The target was a ferredoxin from Chloroflexota.

Target sequence: MANRVLVGTSEEFPAGELKAVKVEGESIVVARVSSGVCAVKNKCAHLPLPLAGGKLEGDSIVCPWHNSKYEMCSGENQDWVAGLLGIKMPNWSRSLISFGKKPQPLTTYIVIEEDGKVYVEI

Starting nanobody, numbered sequentially along the chain: EVQLVESGGGLVQAGESLRLSCAASGSISEILGGGWYRQPPGKQREGVAAIDFFDLTLYAESVKGRFAISKANAKNTVYLQMNSLRPEDTAVYYCKVLDLDGAYWGQGTQVTVSS

Predicted complex (target, then binder):
């Protein structure tokens, strides 16, 4: 059964920032993008490493580790294993670093912003 | 709060070596990886070297073979060994470390290489 969990006030989620929150044992990254506040699991789809140290590029989150890029609200992969901690690698070497994994989306969560408060459904 | 203390910068002659250190302290969990970035005078910040959780490394082409990144997870420290320094390596060097909760940047340390 889905639960609606308060994760903060609207002011705690300014545009341009990633914020990790804990919601009933789940670590979730929340960000305000052009369409509103969206949330993804704090676990990169390439390797099970946290996304919270990454960055927003427009409406997409870039994983800090191997720089896979995902649309924040849908979780859709937009670039896969593009570098290492922000240093780009040549396309020919990407297969070596992928560890045999194909592009995959992030897990997403429904976010509700109401009366100056932000909630995440688990 | 997390504090990063960068050290090891300074003025050296071309061909000499420096070792940069970046030690993280405060409310940080054990580091999972890190990198070094530099901002040459009048230019944008550029990546120099990075190391991930599995000790996979990547270097900018201009420093490959001369610089070596390493980390000591138990000390929450990332290192950059810079050999065969050139005047072009003159820059403010910044470290970045990552843990479970986020990424953190140092304040920068000046490296100046004279001919």
């Amino acid at each position: 059964m889905a639960n609606r969990v308060l994760v903060g006030t609207s002011e705690e989620f300014p545009a341009g920032e990633l914020k990790a929150v804990k919601v009933e044992g789940e670590s979730i990254v929340v960000a305000r993008v052009s369409s509103g506040v969206c949330a993804v699991k704090n676990k990169c789809a390439h390797l099970p490493l946290p996304l919270a140290g990454g960055k927003l590029e427009g409406d997409s989150i870039v994983c800090p580790w191997h720089n896979s890029k995902y649309e924040m609200c849908s979780g859709e992969n937009q670039d896969w294993v593009a570098g290492l901690l922000g240093i780009k690698m040549p396309n020919w070497s990407r297969s070596l670093i992928s560890f045999g994994k194909k592009p995959q989306p992030l897990t997403t969560y429904i976010v509700i912003e109401e009366d100056g408060k932000v909630y995440v459904e688990i | 709060e997390v504090q990063l203390v960068e050290s090891g910068g300074g003025l050296v002659q071309a061909g000499e070596s420096l070792r940069l250190s970046c030690a993280a302290s405060g409310s940080i969990s054990e580091i999972l990886g890190g990198g070094w970035y530099r901002q040459p005078p009048g230019k944008q910040r550029e990546g120099v070297a990075a190391i991930d959780f599995f000790d996979l490394t990547l270097y900018a082409e201009s420093v490959k073979g001369r610089f070596a990144i390493s980390k000591a997870n138990a000390k929450n420290t990332v290192y950059l060994q810079m050999n065969s320094l050139r005047p072009e390596d003159t820059a403010v060097y910044y470290c970045k470390v990552l843990d479970l909760d986020g990424a953190y940047w140092g304040q920068g340390t000046q490296v100046t290489v004279s001919s």

All structures and effects on binding described here were predicted by computation, and none was measured.

## Mutant 1: CDR3 leucines

The mutant carrying L98F and L100W ranked lower than the starting design, which remained the template. Binder L98 had packed against target P64, W65 and L85, while L100 only grazed target N42 and P50. The larger rings may have crowded this surface, but the mutant's pose was too uncertain to tell.

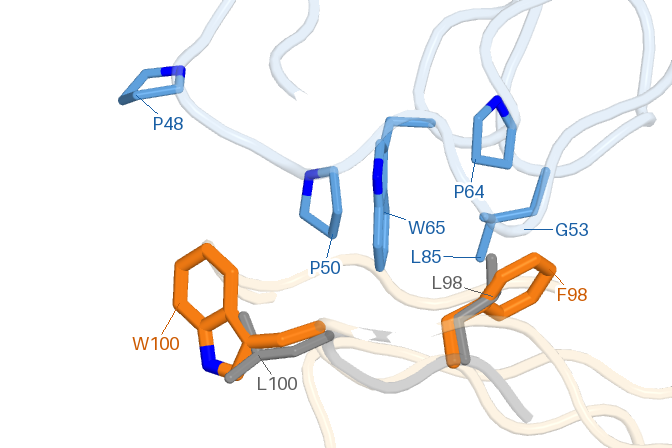
L98F and L100W near target P50, P64, W65 and L85, with old side chains gray, new ones orange and target residues blue. The close-ups each come from a single predicted structure, whose polar contacts are dashed; some don't hold up in repeat predictions, and the text doesn't count them.

## Mutant 2: CDR2 and CDR3

Together, D52S, L58N, L98N and A103L ranked far lower. In the template, D52 hydrogen-bonded to target H66, A103 lay against target G53, and the two leucines covered largely nonpolar patches, L58 touching target L84, I87 and M89. Polar asparagines would suit those patches poorly, though no reliable pose emerged and no single mutation could be blamed.

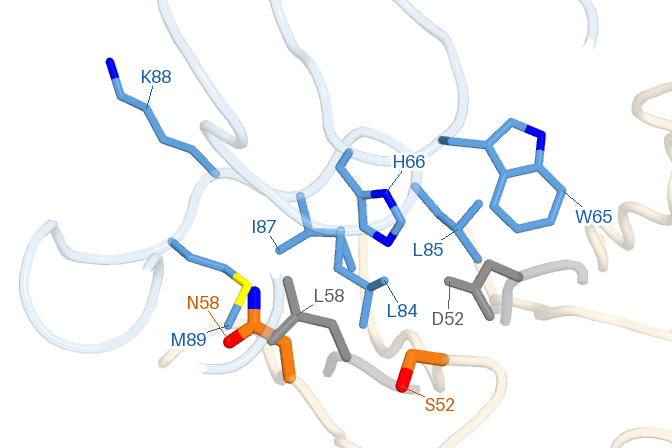
L58N and D52S beside target H66, L84, I87 and M89.

## Mutant 3: positions 57 and 58

T57V with L58F ranked below the template. Binder residue 57 still only brushed target L84, and F58 met the same target L84, I87 and M89 as the leucine had. The ring found no new partner, but the contacts did not explain the drop.

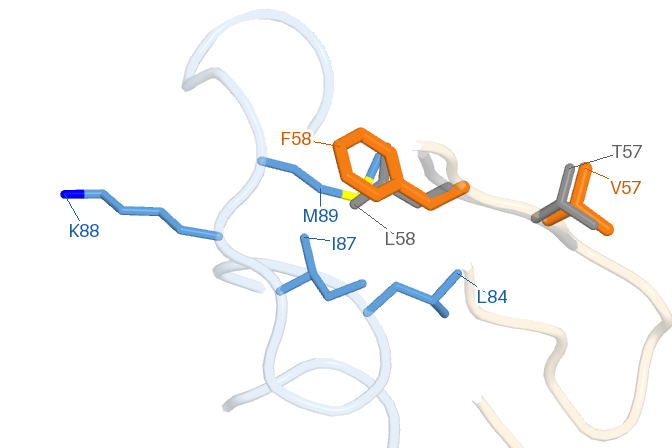
L58F and T57V with target L84, I87 and M89.

## Mutant 4: the start of CDR2

Combining A50L and I51V gave a far lower rank. The binder's small A50 had sat against target L84 and L85, which I51 scarcely reached. A leucine at 50 may have lacked room, although the model offered no dependable pose to confirm this.

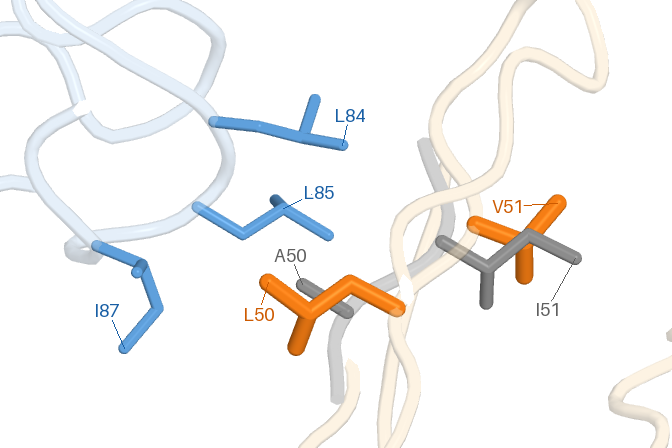
A50L and I51V next to target L84, L85 and I87.

## Mutant 5: all three loops

The set G33P, L56I, L100F and D101N also ranked far lower, and its placement was uncertain. Of the original residues, only L56 had packed firmly, against target L84 and I97. Isoleucine branches closer to the backbone and proline restricts it, so either could have disturbed the fit.

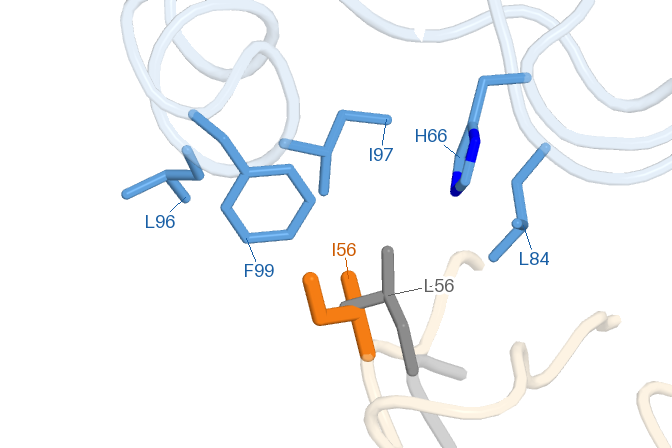
L56I among target H66, L84, I97 and F99.

## Mutant 6: positions 33 and 98

Pairing G33L with L98F ranked lower than the template and yielded no trustworthy pose. Binder G33 and L98 had both been near target W65 and L85, so enlarging both may have overfilled a shared space. L98F had now appeared in two lower-ranked mutants, though never alone.

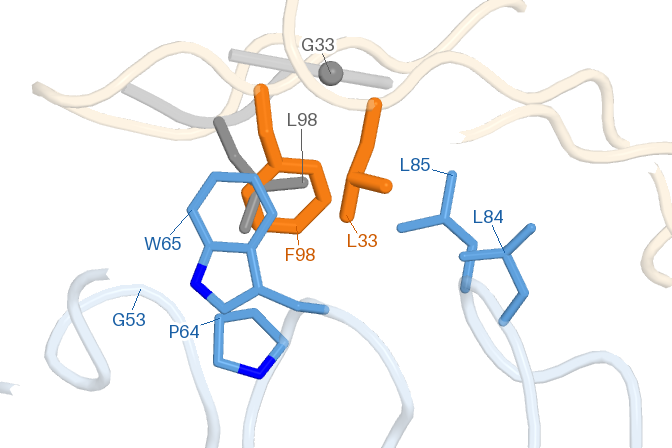
L98F and G33L facing target P64, W65, L84 and L85.

## Mutant 7: positions 35 and 51

With G35S and I51P, the design ranked far lower and could not be placed confidently. Both original residues had only skimmed target L85, so lost contacts explained little. Proline removes a backbone hydrogen-bond donor and may have distorted the strand carrying binder A50 and D52.

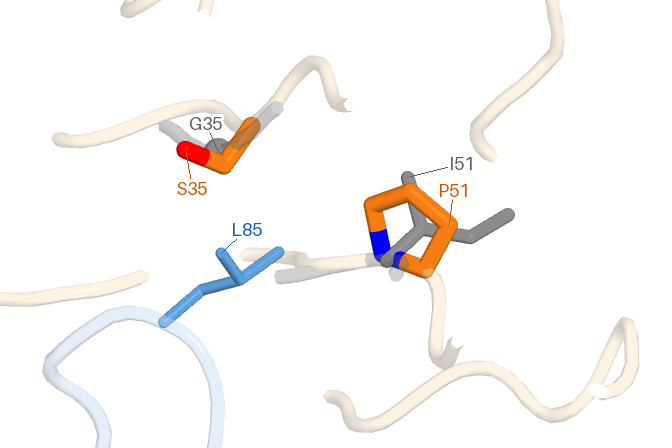
I51P and G35S near target L85.

## Mutant 8: CDR1 and CDR3

L32I, G33S, L98N and A103Q produced a far lower rank, without a settled pose. Binder L32 had packed on target P50 and W65, and L98 also leaned on that tryptophan. As in mutant 2, asparagine at 98 may have been a poor cover for this patch, though the other mutations clouded the comparison.

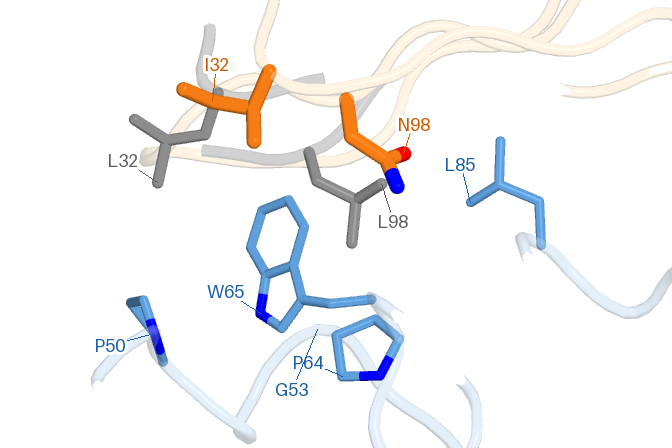
L98N and L32I around target P50, P64, W65 and L85.

## Mutant 9: CDR1 and CDR2

The mutant with G33M, D52V, L56M and T57M ranked far below the template. Valine could not reproduce the hydrogen bond from binder D52 to target H66, and a flexible methionine replaced the leucine on target L84 and I97. Either might have mattered, but the new contacts were not reliably predicted.

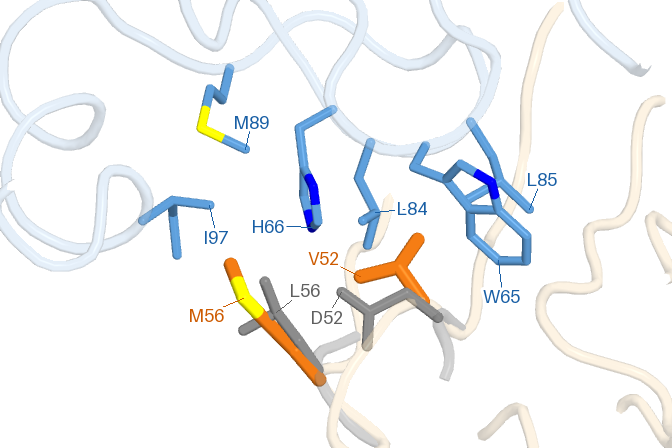
L56M and D52V, laid onto the earlier design's pose, with target H66, L84 and I97.

## Mutant 10: CDR2 aspartates

D52N plus D55G ranked far lower and left the pose in doubt. Binder D55 had made no consistent target contact, whereas D52 bonded to target H66 and packed on W65 and L84. Asparagine keeps aspartate's shape without its charge, suggesting that the carboxylate mattered, although the glycine could also have loosened the loop.

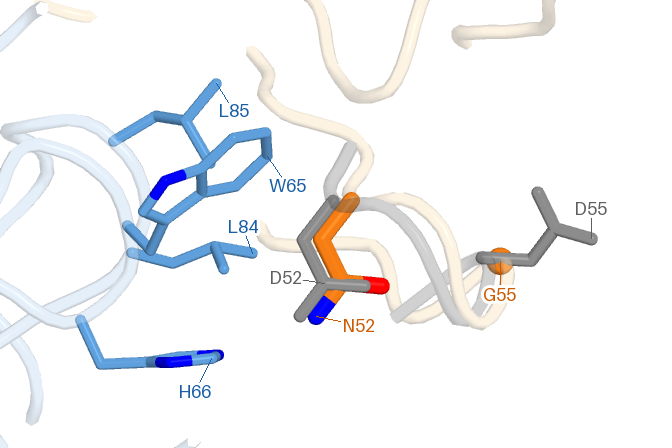
D52N and D55G near target W65, H66 and L84.

## Mutant 11: positions 51 and 54

I51N and F54L ranked higher, and this mutant became the template. Binder residue 54 moved from target L47 to target F99, while the neighboring binder F53 gained contact with target W65. N51 stayed as marginal as the isoleucine had been. The smaller leucine may have let CDR2 settle better, but neither mutation was tested alone.

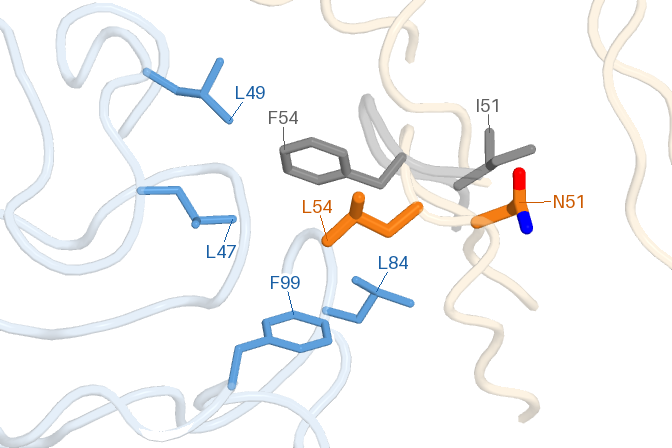
F54L and I51N with target L47, L49, L84 and F99.

## Mutant 12: positions 99 and 100

Against the new template, D99A with L100V ranked far lower. Binder L100 had by now been packing on target P50, which the shorter valine hardly reached, and A99 lost the aspartate's faint contact with target W65. Trimming both side chains probably left CDR3 with too little reach.

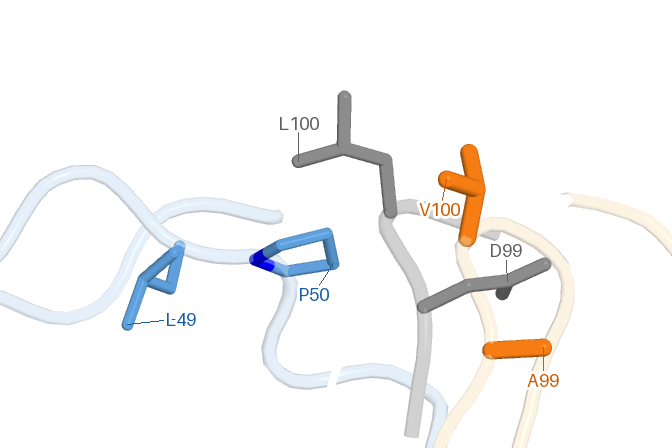
L100V and D99A beside target L49 and P50.

## Mutant 13: positions 33 and 100

G33L combined with L100Y ranked higher and was carried forward. Where glycine had made only glancing contact, L33 packed on target W65, L84 and L85, and Y100 lay on target L49 instead of P50. Binder Y37, F53 and L56 gained packing on target L85, H66 and M89, respectively, while binder L98 let go of L85.

Leucine appeared to fill a hydrophobic gap, though the credit belonged to the pair. G33L had ranked lower alongside L98F on the earlier template, so its value may have depended on its neighbors.

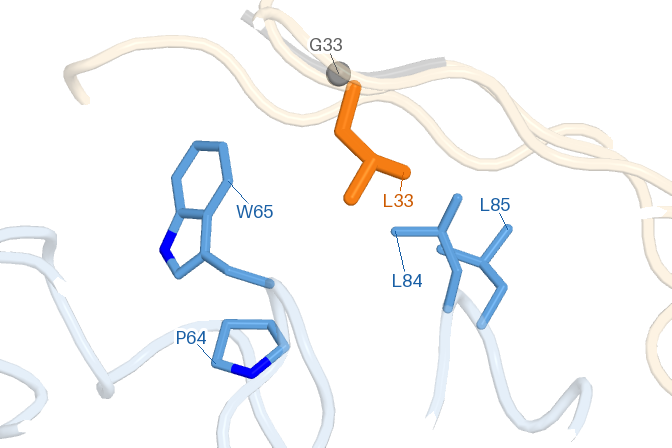
G33L facing target P64, W65, L84 and L85.

## Mutant 14: CDR2 and CDR3 revisited

A far lower rank followed L54R, L56N, D99E and Y100W, with no credible pose. Binder L54 had rested on target F99, and L56 on target L84, M89 and I97. Charged and polar replacements probably suited this oily surface badly, although the bulkier W100 or longer E99 could have contributed.

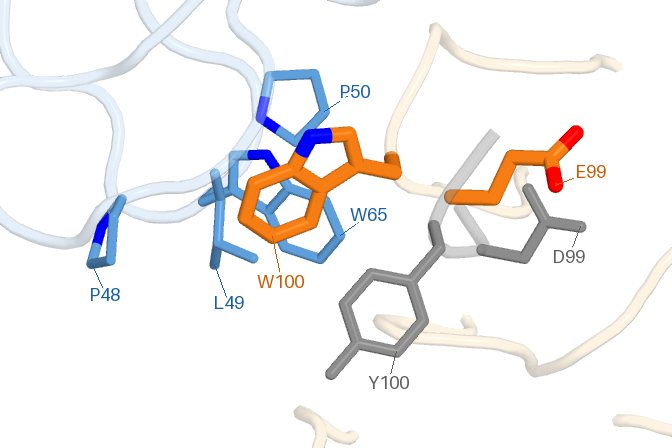
Y100W and D99E, laid onto the earlier design's pose, near target L49, P50 and W65.

## Mutant 15: positions 31, 32, 57 and 96

I31V, L32A, T57I and K96R ranked higher, giving a new template. R96 kept the lysine's packing on target L85 and added a hydrogen bond to the backbone of target G53. A32 still met target W65, and binder residues 31 and 57 had no stable target contact before or after. Binder Y100 gained W65, while F53 lost target L47. Arginine's long reach and hydrogen-bond donors offered a plausible, though unisolated, explanation.

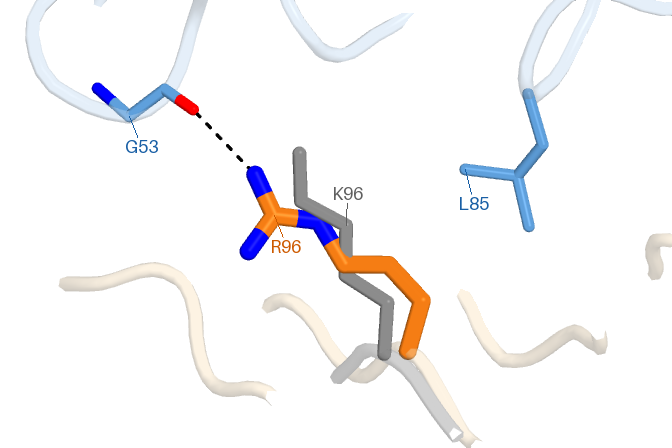
K96R with target G53 and L85.

## Mutant 16: positions 98 and 100

L98H with Y100F ranked lower, so the template stood. H98 retained target P64 and W65, F100 retained target L49 and W65, and binder L56 picked up target I97. The contacts did not account for the decline, though histidine's polarity or the missing tyrosine hydroxyl might have.

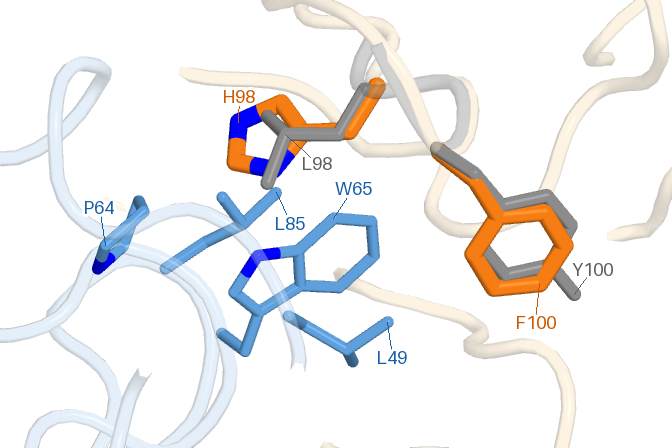
Y100F and L98H beside target L49, P64 and W65.

## The resulting design and the target's preferences

Mutant 15 was the best overall, ranking far higher than the start with a confidently predicted interface. It carried I31V, L32A, G33L, I51N, F54L, T57I, K96R and L100Y.

Final sequence: EVQLVESGGGLVQAGESLRLSCAASGSISEVALGGWYRQPPGKQREGVAANDFLDLILYAESVKGRFAISKANAKNTVYLQMNSLRPEDTAVYYCRVLDYDGAYWGQGTQVTVSS

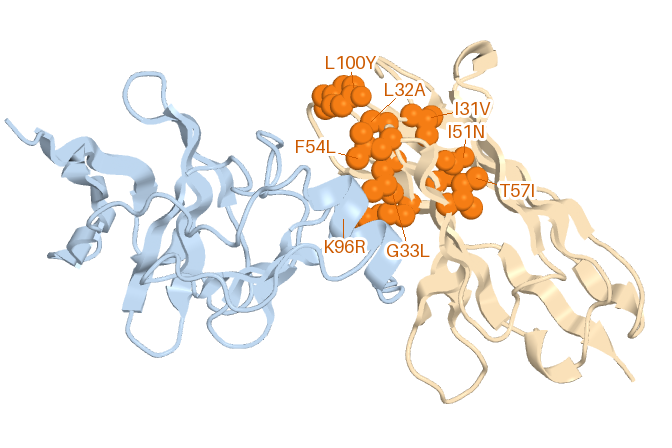
The final complex, with the target pale blue, the binder pale orange and side chains that differ from the start as orange spheres.

The predictions favored nonpolar cover over two target regions. Around target L49, P64 and W65, the binder used aromatic F53 and Y100, leucine at 98 and a small A32. Across target L84, L85, I87, M89, I97 and F99, it used leucines at 54, 56 and 58, a small A50 and framework Y37. Binder L33 bridged the two regions. The favored polar anchors were aspartate at 52, bonded to target H66, and arginine at 96, bonded to the backbone of target G53.

Since mutations always came in groups, the cautions apply to combinations. The predictions disfavored mutants that replaced binder D52 or L98, put polar residues at 54, 56 or 58, added bulk at 50 or 58, shortened residues 99 and 100, or introduced proline at 33 or 51.